# Mutating a helical minibinder against a Comamonadaceae transcriptional regulator

We start with an 84-residue minibinder that rests mainly on its third and fourth helices against the target, a transcriptional regulator from Comamonadaceae.

Target sequence: MEQALNPGLERAIGVAGGITAFARALKLSSHSVVQQWRINRVPAEHCPSIEGMTGVRCEELRPDVNWAVLRGAPVQEGGVAPGCGTSKEVTHG

Starting design: MPSRAELVAEVVRLVGRALRRGGRYSYRNLRREVVEDARRRGPGLLEIAEVFFAILADSGRESFKSEEAVRRVIRAIEALARRQ

The binder's Ile48, Val51, Ile55, Ile77 and Leu80 cover a hydrophobic surface around target Trp67, Val69 and Leu70, while its Asp58 and Arg72 form salt bridges alongside. Every structure and outcome here is a computed prediction, plausible but untested by experiment. Each round mutates the parent, the best design so far, and residues belong to the binder unless marked as the target's.

1. We begin with Val8Gln + Ile55Asn + Asp58Ser + Ala76Val. Val8 touches target Leu70, Ala76 meets target Pro48, Ile55 nestles among target Ala44, Glu45, Val65 and Trp67, and Asp58 pairs with target Arg41 and Arg62. Computed binding goes down sharply, and no reliable placement emerges. Losing both a hydrophobic anchor and the salt bridges is a likely cause.

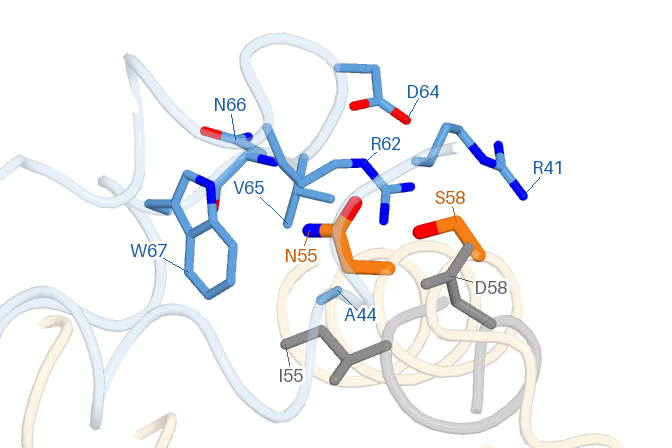
Ile55Asn + Asp58Ser near target Arg41, Arg62 and Trp67, with old side chains gray, new ones orange and target residues blue. Here and below, any dashes link polar atoms that lie close in one sampled model; only those that persist from model to model count as bonds in the text.

2. Next is Arg4Ile + Glu47Ile + Ser59Tyr + Gln84Asn. Arg4 lies against target Val69, Arg71 and Gly72, and Glu47 against target Val69; Ser59 grazes target Glu45, and Gln84 target Arg57 and Arg71. The variant ranks far worse. Its position is uncertain, so contacts cannot identify the culprit.

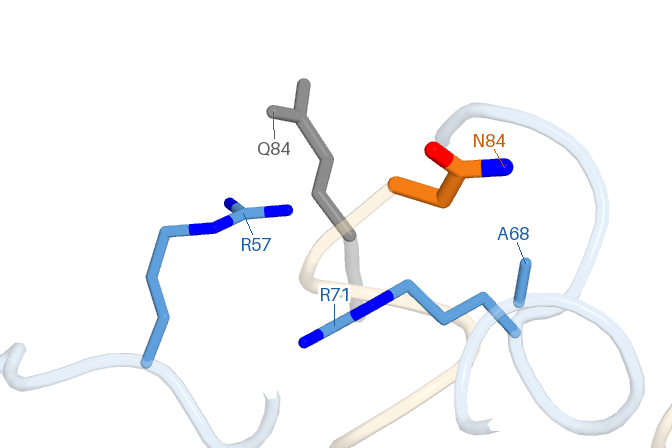
Gln84Asn beside target Arg57, Ala68 and Arg71.

3. Val8Leu + Ala81Arg enlarges a valine resting on target Leu70 and an alanine just reaching target Leu70 and Gly72. Predicted affinity decreases. Leu8 only brushes target Leu70, while Arg81 lies against target Arg71, where like charges may repel.

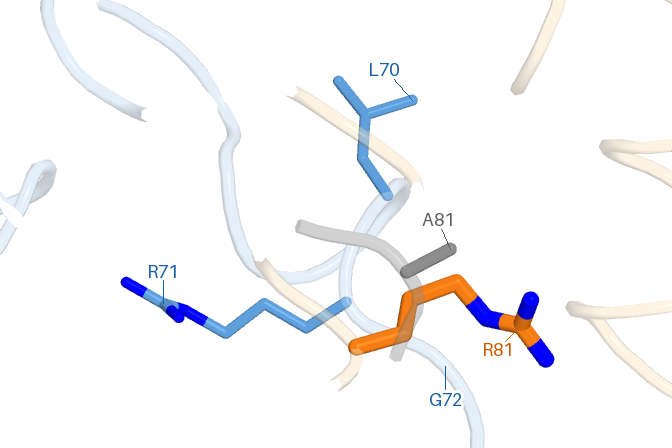
Ala81Arg with target Leu70, Arg71 and Gly72.

4. Ile55Leu + Arg72Leu changes the side chain seated against target Val65 and Trp67, and the arginine paired with target Glu45. This is expected to hurt badly, and the binder finds no dependable position. Leucine cannot form the salt bridge, and its different branching may fit position 55 poorly.

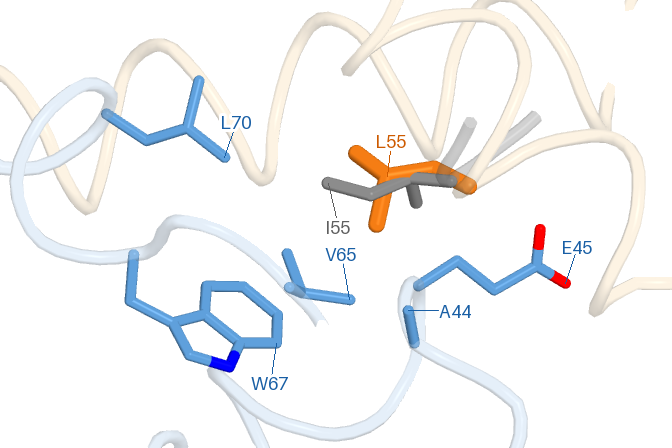
Ile55Leu among target Ala44, Glu45, Val65 and Trp67.

5. Ile55Phe + Asp58Gln puts a ring in that same hydrophobic seat and neutralizes the partner of target Arg41 and Arg62. The pair is predicted to diminish binding greatly. With no trustworthy structure, we can only suspect crowding by the ring and lost charge attraction.

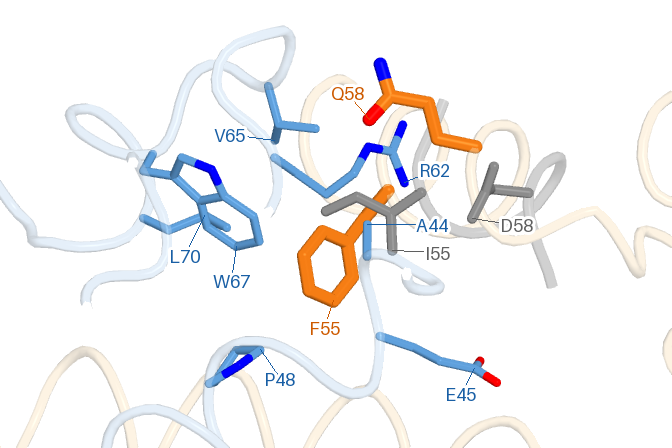
Ile55Phe + Asp58Gln near target Ala44, Arg62 and Trp67.

6. Consider Val8Thr + Glu47Gln + Arg72Gln + Gln84Met. The first three positions meet target Leu70, Val69 and Glu45 respectively, and Gln84 skims target Arg57 and Arg71. This design ranks worse. Gln47 keeps its contact and Met84 settles on target Arg71, but Thr8 disengages and Gln72 merely grazes target His46. The missing salt bridge plausibly contributes.

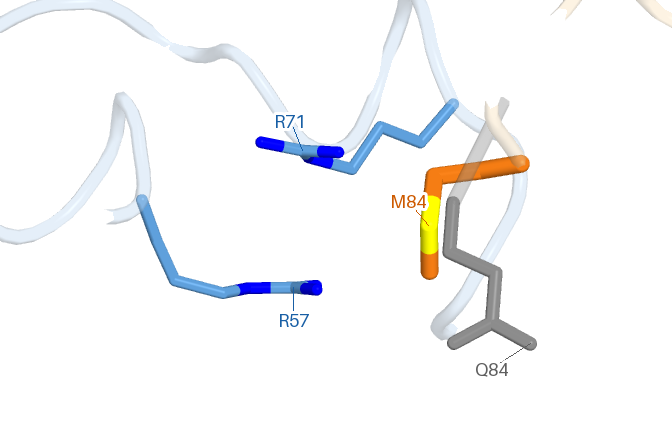
Gln84Met beside target Arg57 and Arg71.

7. Ile55Ala + Val73Pro + Ile77Leu + Ala81Ile alters the isoleucine against target Trp67, a valine brushing target Glu45, and two residues by target Leu70. Computed binding goes down. The binder shifts: Leu77 and Ile81 touch target Leu70, but Val8 and Val51 leave it, and Ala55 falls short of target Val65 and Trp67. Alanine probably underfills the site, and proline may strain helix 4.

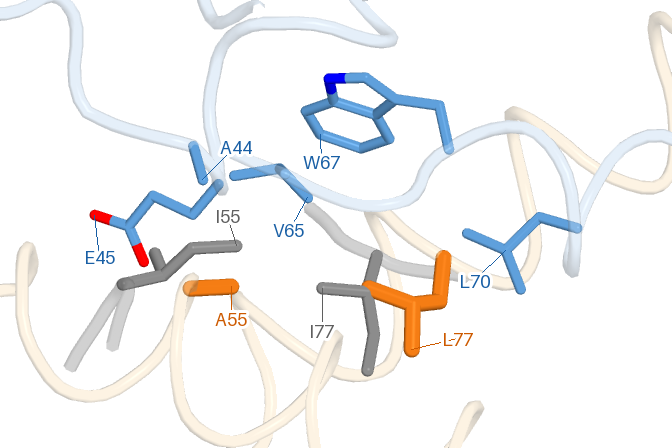
Ile55Ala + Ile77Leu with target Val65, Trp67 and Leu70.

8. Now take Val51Leu + Asp58Tyr + Glu67Gln + Ala81Val. Val51 covers target Val69 and Leu70, Ala81 is marginal, and Glu67 has no lasting contact; Asp58, besides its salt bridges, hydrogen-bonds to the backbone of target Ala44. Predicted affinity decreases steeply. In a shifted complex, Leu51 adds target Asn66 and Val81 meets target Leu70, but Tyr58 simply leans on target Arg62. The new packing apparently cannot replace aspartate's polar bonds.

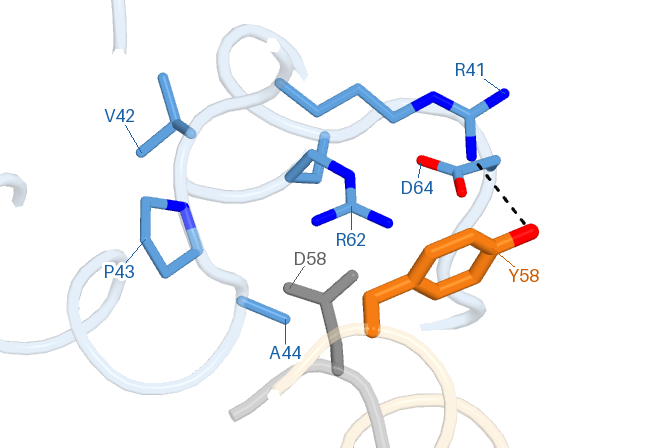
Asp58Tyr near target Arg41, Ala44 and Arg62.

9. Arg4Asp + Glu47Met + Asp58Ile + Val73Asn replaces two neighbors of target Val69, the aspartate bridging target Arg41 and Arg62, and the valine near target Glu45. It ranks far worse, with no credible binding arrangement. Every variant lacking Asp58 has fared badly, suggesting its charge matters, although it never changes alone.

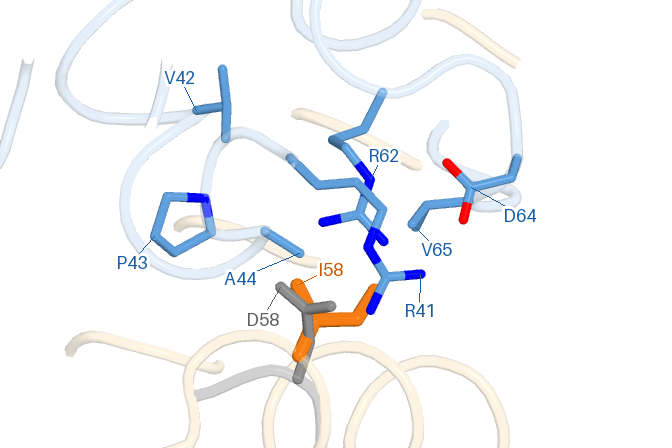
Asp58Ile with target Arg41, Ala44 and Arg62.

10. Ala76Gln + Ala81Lys lengthens two alanines, one on target Pro48 and one at the edge of target Leu70. Computed binding falls a long way, and the placement becomes unreliable. Glutamine may be too bulky there, and lysine may be repelled by target Arg71. The starting design is still the parent.

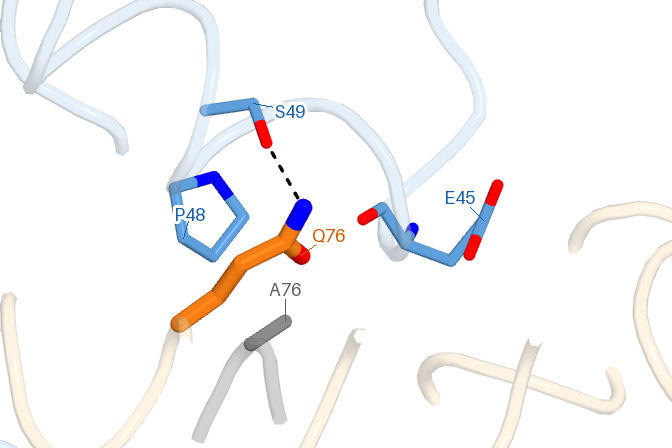
Ala76Gln beside target Glu45, Pro48 and Ser49.

11. Glu47Arg + Ser59His reverses a charge next to target Val69 and replaces the serine grazing target Glu45. This is predicted to boost binding, and both mutations enter the parent. Arg47 still rests on target Val69, while His59 hydrogen-bonds to target Glu45. Elsewhere, Val51 gains target Asn66 and Val8 loses target Leu70. Histidine's longer reach is an attractive explanation, but either mutation could be responsible.

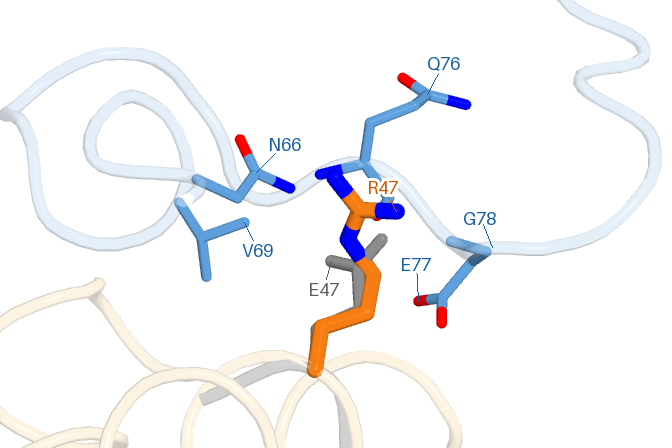
Glu47Arg near target Asn66, Val69 and Glu77.

12. We move to Arg4Glu + Pro43Ala. Arg4 now lies along target Leu70, Arg71 and Gly72, hydrogen-bonding to the backbone of target Arg71; Pro43 makes no regular contact. The variant ranks far worse and cannot be placed with confidence. Glutamate's side chain cannot donate that bond and may be repelled by the target arginine.

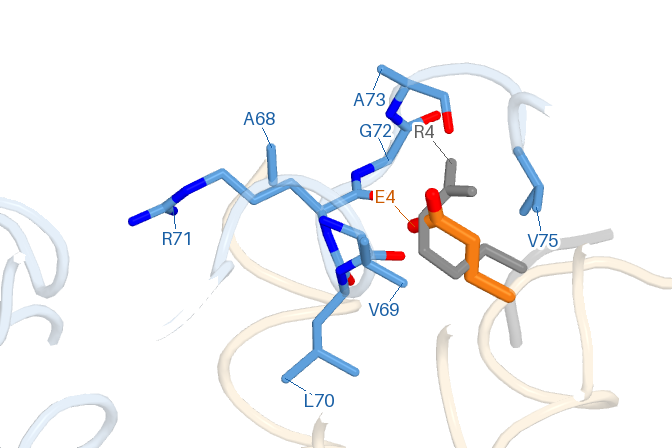
Arg4Glu with target Leu70, Arg71 and Gly72.

13. Phe64Leu + Arg83Ala trims a loop residue and one in helix 4, neither in stable contact with the target in this parent. Predicted affinity increases, so both are kept. The replacements do not engage the target either, and contacts leave the gain unexplained.

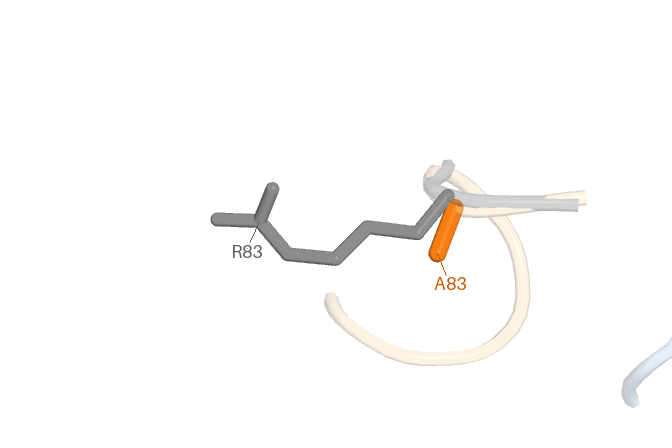
Arg83Ala, with no target residue near enough to draw.

14. Arg61Glu + Ile77Met combines a loop position outside the interface with one lying on target Leu70. Computed binding is essentially unchanged, and the parent stays. Met77 keeps that contact, suggesting some tolerance for another sizeable hydrophobic side chain.

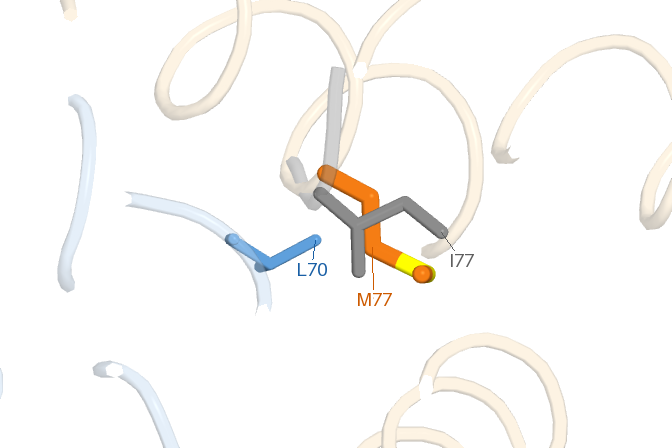
Ile77Met beside target Leu70.

15. Arg72Lys + Ile77Val modifies the salt bridge to target Glu45 and the contact with target Leu70. Together they are expected to hurt severely, and no convincing complex forms. Both preserve the chemistry but shorten the side chain, so reach may matter at either position.

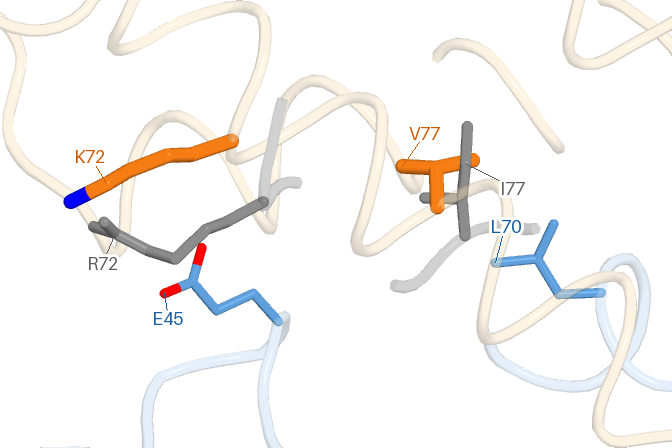
Arg72Lys + Ile77Val with target Glu45 and Leu70.

16. Met1Gly + Val12Ala + Asn29Asp + Arg61Glu changes the amino terminus, helices 1 and 2, and a loop, all at positions without persistent target contact. The design ranks better and becomes the parent. Only Gly1 reaches the target, faintly, at target Lys88, so contacts explain little. A less positive binder might suit the target's arginines, though Arg61Glu brings no evident gain when paired with Ile77Met.

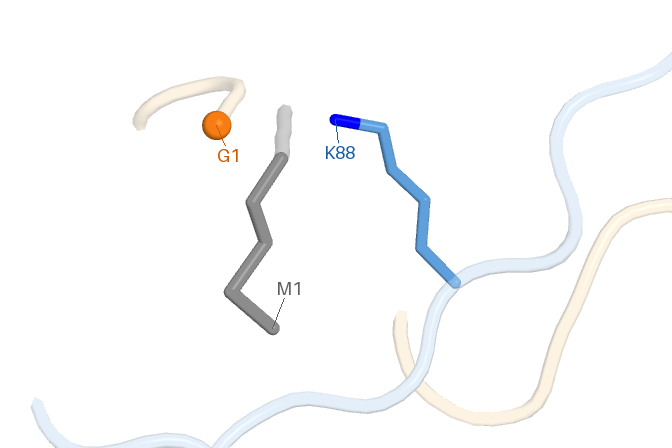
Met1Gly near target Lys88.

17. Arg4Pro + Val35Met replaces the helix 1 arginine lying on target Leu70 and Gly72, and a helix 2 valine outside the interface. Predicted affinity decreases greatly, and neither is kept. Pro4 retains those neighbors, but the binder shifts: Pro43 gains target Val75, Val51 loses target Val69, and Ile55 loses target Glu45 and Trp67. Proline may reshape the start of helix 1 and so disturb the central packing.

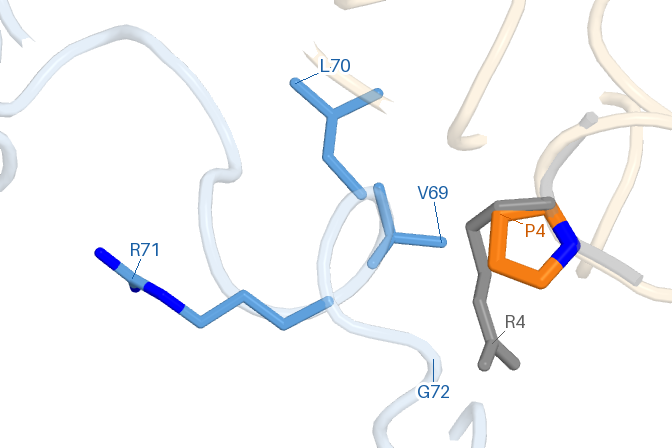
Arg4Pro with target Val69, Leu70, Arg71 and Gly72.

The best design comes from round 16 and ranks far better than the start. It carries Met1Gly + Val12Ala + Asn29Asp + Glu47Arg + Ser59His + Arg61Glu + Phe64Leu + Arg83Ala.

Final design: GPSRAELVAEVARLVGRALRRGGRYSYRDLRREVVEDARRRGPGLLRIAEVFFAILADHGEESLKSEEAVRRVIRAIEALARAQ

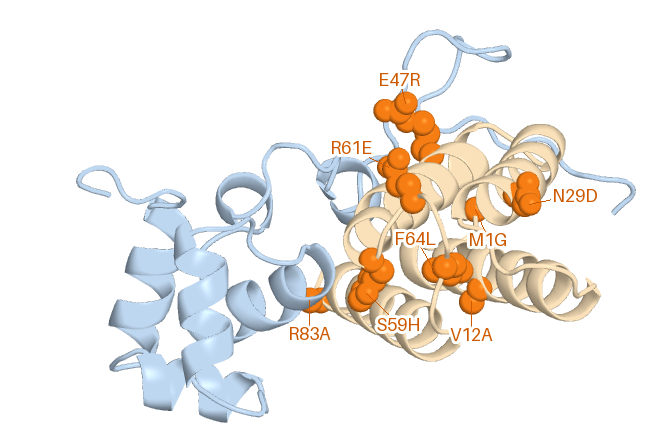
The final complex, with the target pale blue, the binder pale orange and side chains that differ from the start as orange spheres.

So what does this target want? The predictions favor a closely fitted aliphatic center: Ile48 and Val51 on target Val69, Ile55 against target Val65 and Trp67, isoleucine or methionine at 77 on target Leu70, and Leu80 among target Pro48, Cys58, Trp67 and Leu70, with a small Ala76 nearby. Around it they favor complementary polar groups: Asp58 for target Arg41 and Arg62, and Arg72 and His59 for target Glu45. Long arginines at 4 and 47 line the target's stretch from Val69 to Gly72.

Because mutations always come in groups, the cautions are inferences. The predictions argue against reshaping Ile55, replacing Arg4, Asp58 or Arg72, and putting a positive charge at 81. The computed gains come from changes at the rim and away from the interface, with the center left intact.